Reshaping an antibody against a Streptomyces peptidoglycan binding-like domain

The surface covered by this antibody Fv was a patch of helices, strands and loops on a peptidoglycan binding-like domain-containing protein from Streptomyces. It offered a mixture of aromatic, aliphatic and charged side chains, along with accessible backbone. All structures and binding effects described here were predicted by computer, and none was measured in an experiment.

Target sequence: MNPCDDYAAVETAAGTVWLPVCSGTDTTCELRWEHQGPEHKSPAALALQVSLNQCYNQGLTEDGYFGPVTEAALKRVQAQIGAFVDGVYGPFTRDAMLHAGTWGDERIRYNGPGGT

Starting antibody: VH: EVQLQESGPSLVKPSQTLSLTCSVTGDSYIDVLWSWIRKFPGNKLEYMGYIDFDGDTYYHPSLKSRISITRDTSKNQYYLQLNSVTTEDTATYYCARNTPQYWGQGTSVTVSS VL: DIVLTQSPATLSVTPGDSVSLSCRASQSVSVWLHWYQQKSHESPRLLIKYITLSMSGIPSRFSGSGSGTDFTLSINSVETEDFGMYFCQQLYELPYTFGGGTKLEIK

Modelled complex:
Amino acid sequence: MNPCDDYAAVETAAGTVWLPVCSGTDTTCELRWEHQGPEHKSPAALALQVSLNQCYNQGLTEDGYFGPVTEAALKRVQAQIGAFVDGVYGPFTRDAMLHAGTWGDERIRYNGPGGT
Amino acid sequence: EVQLQESGPSLVKPSQTLSLTCSVTGDSYIDVLWSWIRKFPGNKLEYMGYIDFDGDTYYHPSLKSRISITRDTSKNQYYLQLNSVTTEDTATYYCARNTPQYWGQGTSVTVSS
Amino acid sequence: DIVLTQSPATLSVTPGDSVSLSCRASQSVSVWLHWYQQKSHESPRLLIKYITLSMSGIPSRFSGSGSGTDFTLSINSVETEDFGMYFCQQLYELPYTFGGGTKLEIK
Repeated sequence: MNPCDDYAAVETAAGTVWLPVCSGTDTTCELRWEHQGPEHKSPAALALQVSLNQCYNQGLTEDGYFGPVTEAALKRVQAQIGAFVDGVYGPFTRDAMLHAGTWGDERIRYNGPGGT
Repeated sequence: EVQLQESGPSLVKPSQTLSLTCSVTGDSYIDVLWSWIRKFPGNKLEYMGYIDFDGDTYYHPSLKSRISITRDTSKNQYYLQLNSVTTEDTATYYCARNTPQYWGQGTSVTVSS
Repeated sequence: DIVLTQSPATLSVTPGDSVSLSCRASQSVSVWLHWYQQKSHESPRLLIKYITLSMSGIPSRFSGSGSGTDFTLSINSVETEDFGMYFCQQLYELPYTFGGGTKLEIK
């Protein structure tokens, strides 16, 4: 699975969401600690951190670095939403969680490519 | 809900040390930066520095020889010291959560004889 | 240091006008660009984070756009409570820096 390296505004039936992507607009990607360089801000990691804060009140510094604090927050949210608790953001966690909308304080579920 | 309030003297003499306190109430998260920003006459904003949840600090390079940011986590208070002030340090000083997201009310400080 | 240049310095408008405020960065700041409003005798208020994300409670007439080095805050149908100073800030690299501001004032 390709790493998420960017974010995109993705339209859904419930509104527009701010999601991690790769290759421009592909939402089928993953974020994990093992490949995070200390000097590289990731817009994809930022999008995840914003969603964890806005939708799940995790209190993260939105610095774009997927590190141990972000991983721990993701594990807490995965446990809360019934996803596999591995600290890895992938398609299953993507579909199980709420994401920040691009407007106001919207919290929007993305149900995968072609979902409703 | 997080609330921030700055306190300290409104008048400081040149060459003295400016000391300000930021008092925080409300819920605190483990991965939060606490920042100090100042606004000069003429609406120029300067990011002065931060202290993070581990107690590590960042200081603006132009201030590094004179600035100290510290904390007392038992009181939920954050402190700014600025040594050897001049009239050019006259500004409104703000503490803020993160970099910033929520700003305190601000405290006006004049450096004058 | 990354320099943010805001234009115009002053924008005089009548309530009901739609306006655009510019912020240009001396180098790419990726998505780490915020917009603040500051009214007289108040603290700055975060309006828009990360170019486009509206903060809770911000009126829908405010929107942000742009990418990389060239950013815009748009106010659709200015209201009397919107007059004041507007600042952009980059958070891409330390030291974080602010633009010089745009004053939005009644014509």

Residues are numbered sequentially along each chain, without an antibody numbering scheme. In the starting model, the light chain lay across target Tyr7, Trp18, Lys41, Leu46, Val50 and Glu62 and reached Trp103 and Asp105. Its framework residue Lys49 formed a salt bridge with target Glu62. The heavy chain used CDR-H1 to meet the target loop around Asn57, Gly59 and Thr61. Each step was made from the best design so far and compared with it.

1. The first step combined heavy Phe53 to Leu, heavy Arg97 to His and light Leu53 to Phe. The heavy residues, in CDR-H2 and CDR-H3, had no lasting contact with the target, while light Leu53 in CDR-L2 rested against target Trp18. Predicted affinity was higher, and all three mutations were carried forward. Light Phe53 kept Trp18 and also reached target Tyr7 and Val50. Light Thr52 gained contact with Trp18 as light Tyr50 gave it up, and the new heavy residues stayed clear of the target. A broader ring filling a hydrophobic patch was a plausible explanation, although no mutation was tested alone.

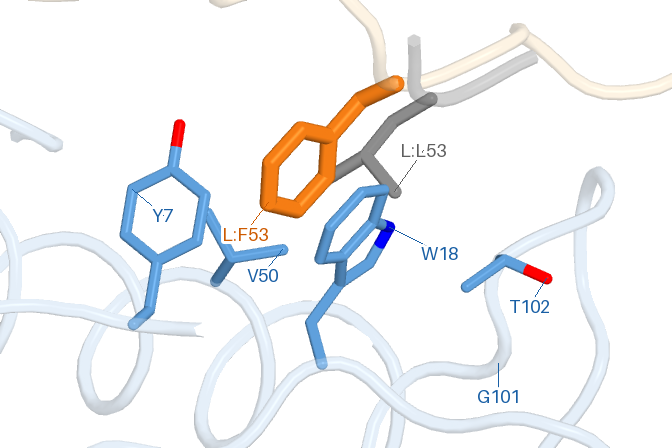
Light Leu53 to Phe beside target Tyr7, Trp18 and Val50, with the old side chain in gray, the new one in orange and target residues in blue. These views use one predicted model apiece and draw its polar contacts as dashes; only those that persist from model to model count as bonds in the text.

2. Light Phe53, now lying against target Tyr7, Trp18 and Val50, was changed to Tyr. Predicted affinity was about the same, and Phe was retained. Tyrosine touched the same residues, while heavy Tyr29 lost contact with target Asn57. The shared ring seemed to do the work, with the hydroxyl tolerated but finding no partner.

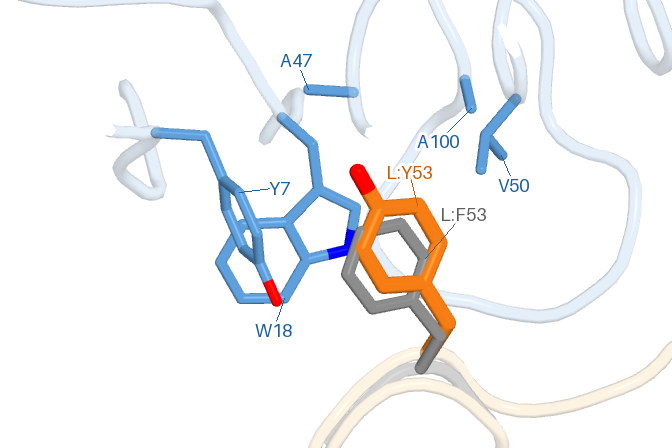
Light Phe53 to Tyr near target Tyr7, Trp18 and Val50.

3. Heavy Asp31 to Ser, light Ser30 to Lys and light Tyr50 to His came together. Heavy Asp31 had a backbone-to-backbone hydrogen bond with target Gly59 in this design, and light Ser30 in CDR-L1 grazed target Pro43. Light Tyr50 in CDR-L2 lay against target Leu46, Val50 and Glu62, hydrogen bonding to both the side chain and backbone of that glutamate. The combination was expected to reduce affinity and was dropped. Light His50 kept Leu46 and the bond to the Glu62 side chain but lost the rest. Heavy Ser31 only brushed Gly59, as light Lys30 did target Lys41. Heavy Val32 gained target Leu60, and light Ser54 lost a backbone bond to target Gly104. The smaller ring at light 50 may have contributed, but the losses were too scattered to blame one mutation.

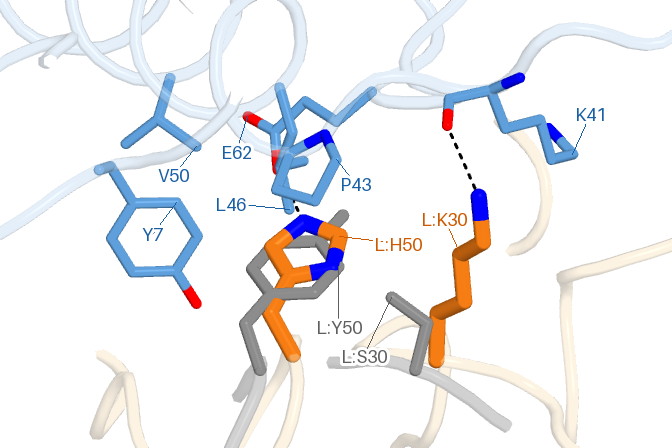
Light Tyr50 to His and light Ser30 to Lys among target Lys41, Pro43, Leu46, Val50 and Glu62.

4. Light Tyr50 to Glu, made alone, replaced the ring that spanned target Leu46, Val50 and Glu62. This was predicted to impair binding severely, and Tyr stayed. The antibody could not be placed reliably on the target, so there were no new contacts to read. Presumably a carboxylate suited neither the hydrophobic helix residues nor the like charge of Glu62.

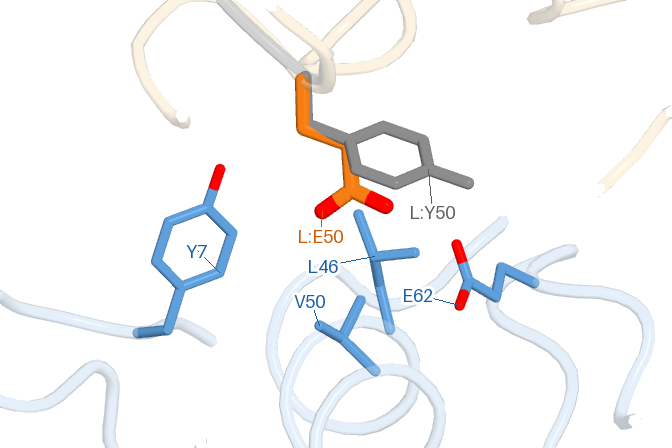
Light Tyr50 to Glu, laid onto the earlier pose, with target Tyr7, Leu46, Val50 and Glu62.

5. Light Tyr50 to Ser exchanged the same ring, with its hydrogen bonds to target Glu62, for a small neutral side chain. Predicted affinity was far lower, and the mutation was discarded. The antibody adopted a different pose, in which light Ser50 touched and hydrogen bonded to target Tyr7. Since serine added no charge, repulsion could not be the whole story at this position. The bulk and reach of tyrosine appeared to matter in themselves.

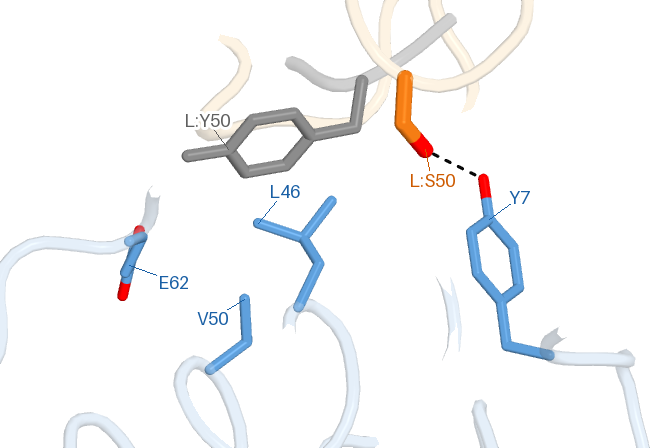
Light Tyr50 to Ser with target Tyr7, Leu46, Val50 and Glu62.

6. Light Tyr50 to Asp put a short acid in place of the residue contacting target Leu46, Val50 and Glu62. A large reduction in affinity was expected, and Tyr was again kept. No dependable model of the complex emerged. Like Glu and Ser, Asp lacked a ring to cover the hydrophobic surface, and its charge probably added a conflict with Glu62.

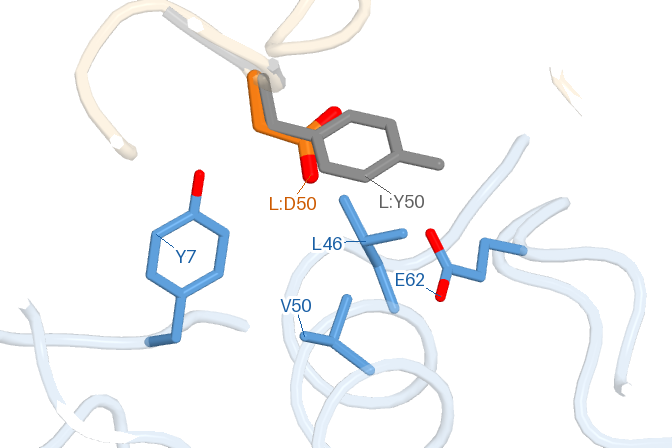
Light Tyr50 to Asp, laid onto the earlier pose, with target Tyr7, Leu46, Val50 and Glu62.

7. In CDR-L3, light Leu91 to Ile altered a residue in only glancing contact with target Lys41. The mutation was predicted to impair binding and was not kept. Isoleucine made the same marginal contact, so the interface did not explain the result. Branching closer to the backbone might have disturbed packing within the antibody.

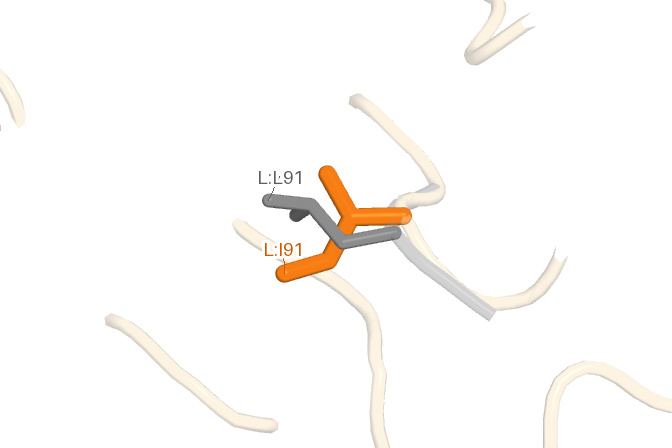
Light Leu91 to Ile, with no target residue close enough to be drawn.

8. Heavy Asp31 to Gln changed the CDR-H1 residue whose backbone bonded to that of target Gly59. Predicted affinity hardly moved, and Asp remained. Glutamine lost that bond and only skimmed target Gly59 and Leu60. Neither the bond nor the negative charge therefore seemed essential.

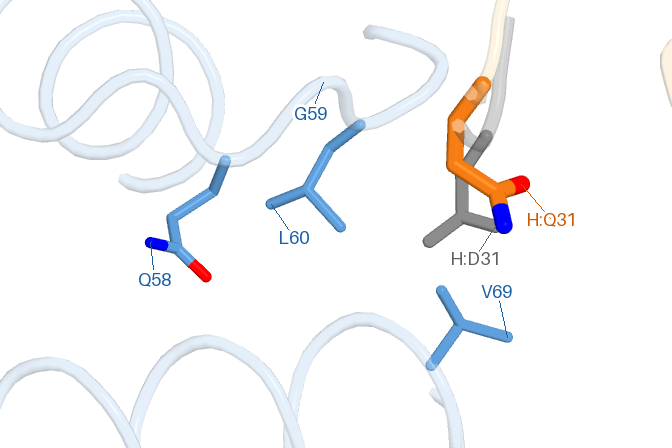
Heavy Asp31 to Gln beside target Gln58, Gly59, Leu60 and Val69.

9. Heavy Tyr29, which sat against target Asn57 and Gly59, was changed to Phe. No appreciable effect on affinity was expected, so the best design so far stood. Phenylalanine kept just a faint contact with Asn57, and light Ser60 lost touch with target Trp103. These contacts apparently contributed little.

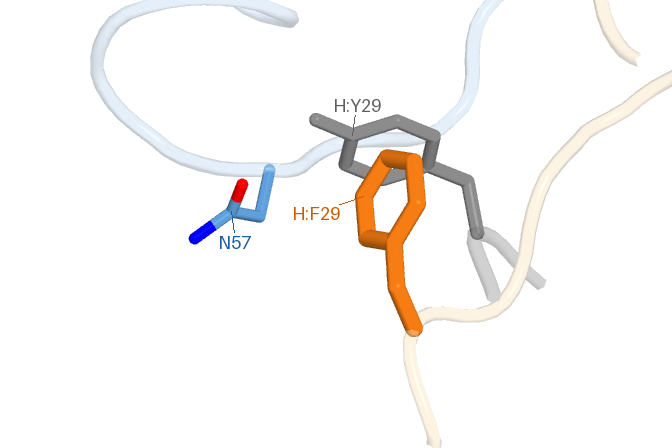
Heavy Tyr29 to Phe near target Asn57, with the old antibody laid onto the new pose.

10. This step joined light Val31 to Ile, light Trp32 to Arg and light Ser54 to Thr. In CDR-L1, Val31 touched target Tyr7, while Trp32 spread over target Lys41, Leu46, Asp63 and Gly64 and hydrogen bonded to the backbone of Glu62. Ser54 in CDR-L2 met target Trp103 and shared a backbone bond with Gly104. Predicted affinity was much lower, and the set was rejected. The model gave no trustworthy arrangement of the complex. Trading the broad indole of Trp32 for a flexible cation beside Lys41 was the likeliest cause, though it was not tested separately.

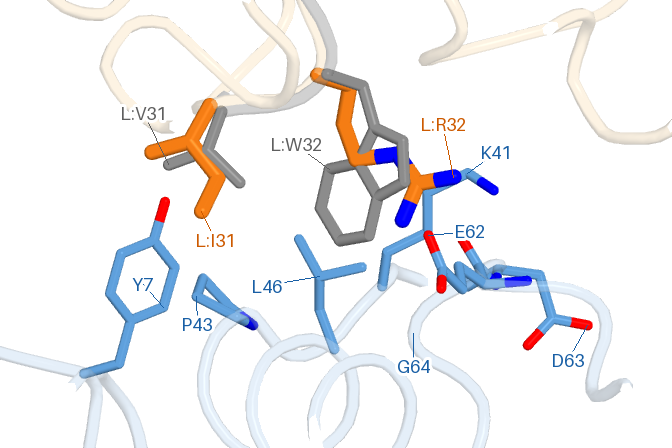
Light Trp32 to Arg and light Val31 to Ile, laid onto the earlier pose, with target Tyr7, Lys41, Leu46, Glu62, Asp63 and Gly64.

11. Light Ser30 to Thr added a methyl group to a residue that just reached target Pro43. It was expected to reduce affinity, and Ser was kept. Threonine made no persistent target contact. Farther away, heavy Tyr29 lost target Asn57 and light Ser60 lost target Trp103. Each of those contacts had been lost before without a predicted penalty, so the cause remained unclear.

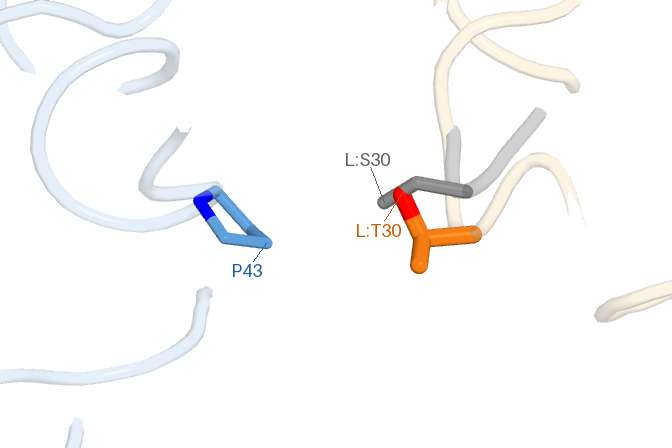
Light Ser30 to Thr near target Pro43.

12. Light Ser54 to Tyr enlarged the residue that touched target Trp103 and bonded backbone to backbone with Gly104. The mutation was predicted to improve binding, and this became the best design so far. Tyrosine kept both interactions and acquired no new partner. Its ring probably covered more of the Trp103 indole than serine could, while leaving the backbone bond in place.

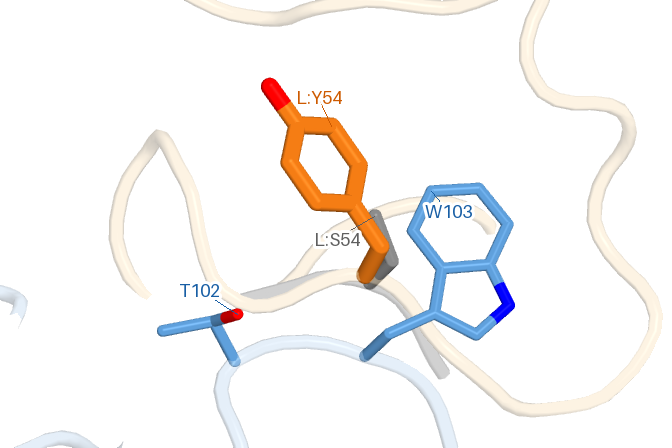
Light Ser54 to Tyr beside target Thr102 and Trp103.

13. Light Thr52 to Ser removed a methyl group from a CDR-L2 residue resting on target Trp18. Predicted affinity was essentially unchanged, and Thr stayed. Serine still met Trp18, suggesting that the methyl was dispensable.

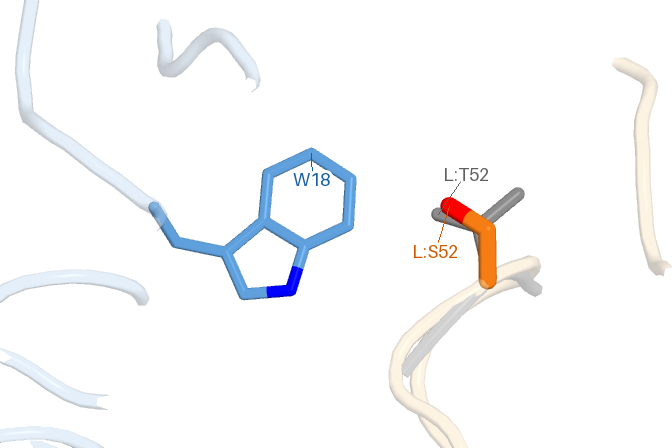
Light Thr52 to Ser beside target Trp18.

14. Light Ser30 to Arg, light Tyr50 to Arg and light Ser56 to Asp were made together. Ser30 lay at the fringe of target Pro43, Tyr50 contacted target Leu46 and Val50 and hydrogen bonded to Glu62, and Ser56 in CDR-L2 now touched target Gly104. The trio was predicted to impair binding greatly and was abandoned. No reliable pose was found. Arginine at light 50 could in principle have paired with Glu62, but losing the ring fitted the earlier results there. Light Asp56 may also have been unwelcome near target Asp105, and the effects could not be separated.

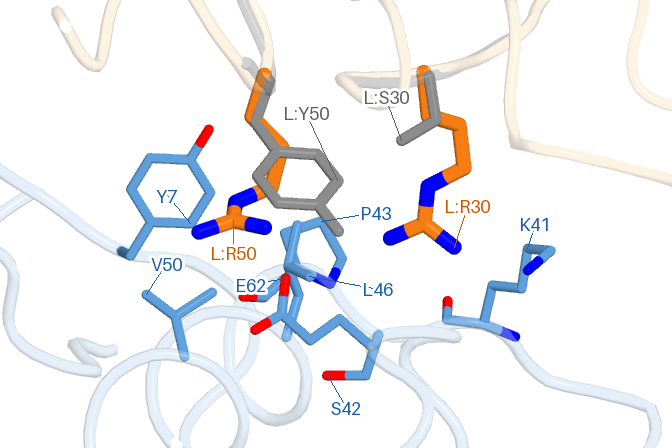
Light Tyr50 to Arg and light Ser30 to Arg, laid onto the earlier pose, with target Lys41, Pro43, Leu46, Val50 and Glu62.

15. Heavy Tyr29 to His was combined with light Thr52 to Ile and light Leu91 to Asp. The old residues touched target Asn57, Trp18 and, marginally, Lys41, respectively. Predicted affinity was lower, and none of the mutations was kept. Heavy His29 held on to Asn57, but light Asp91 made no stable target contact. Light Ile52 switched from Trp18 to target Tyr7, which light Phe53 no longer touched. Light Val31 gained target Pro43, and the backbone of light Tyr50 bonded to Tyr7. The bulkier Ile52 may have rearranged this patch, although replacing Leu91 had already been unfavorable by itself.

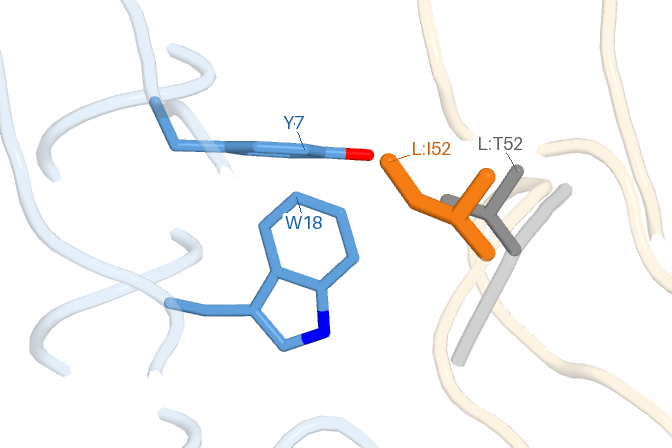
Light Thr52 to Ile with target Tyr7 and Trp18.

16. Heavy Tyr29 to Phe was tried again, now in the design carrying light Tyr54, where heavy Tyr29 touched only target Asn57. The mutation was predicted to leave binding much as it was, and Tyr remained. Phenylalanine had no consistent target contact, again suggesting that this edge of the interface mattered little.

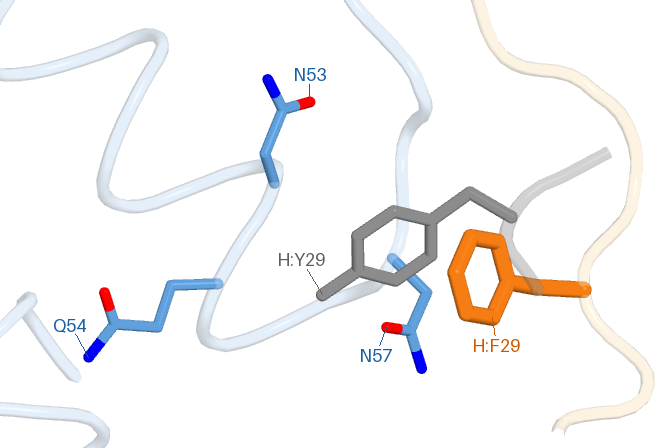
Heavy Tyr29 to Phe near target Asn53, Gln54 and Asn57.

The best design overall came from step 12 and carried heavy Phe53 to Leu, heavy Arg97 to His, light Leu53 to Phe and light Ser54 to Tyr. Its predicted affinity was far higher than that of the starting antibody, and its interface was modelled with confidence.

Final antibody: VH: EVQLQESGPSLVKPSQTLSLTCSVTGDSYIDVLWSWIRKFPGNKLEYMGYIDLDGDTYYHPSLKSRISITRDTSKNQYYLQLNSVTTEDTATYYCAHNTPQYWGQGTSVTVSS VL: DIVLTQSPATLSVTPGDSVSLSCRASQSVSVWLHWYQQKSHESPRLLIKYITFYMSGIPSRFSGSGSGTDFTLSINSVETEDFGMYFCQQLYELPYTFGGGTKLEIK

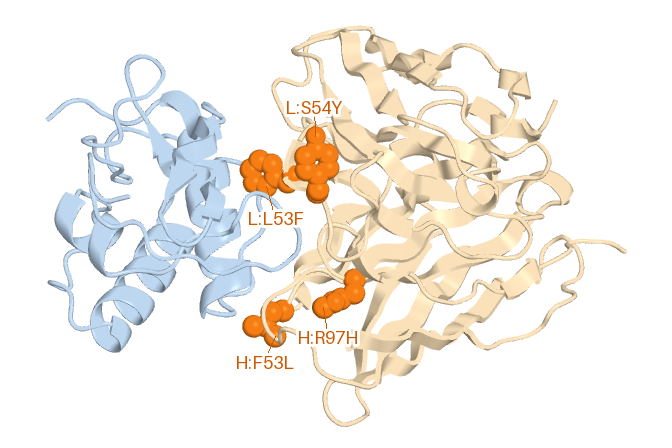
The final complex, with the target in pale blue, the antibody in pale orange and side chains that differ from the start as orange spheres.

The predictions favored an interface carried by light-chain aromatics. The clearest preference was for Tyr at light 50, covering target Leu46 and Val50 and hydrogen bonding to Glu62, next to the salt bridge from light Lys49. Tyr was also favored over Ser at light 54, against target Trp103, with the backbone bond to Gly104 intact. Phe and Tyr served equally at light 53, across target Tyr7, Trp18 and Val50, and either Thr or Ser fitted beside Trp18 at light 52. Light Trp32, spread over target Lys41, Leu46, Asp63 and Gly64, looked worth preserving, although it was only replaced in combination. The heavy chain was more forgiving, accepting Phe at 29 or Gln at 31 without predicted gain or loss.

The models argued most strongly against acidic or small side chains at light 50. They also disfavored Thr in place of light Ser30 and Ile in place of light Leu91, even though those positions scarcely reached the target.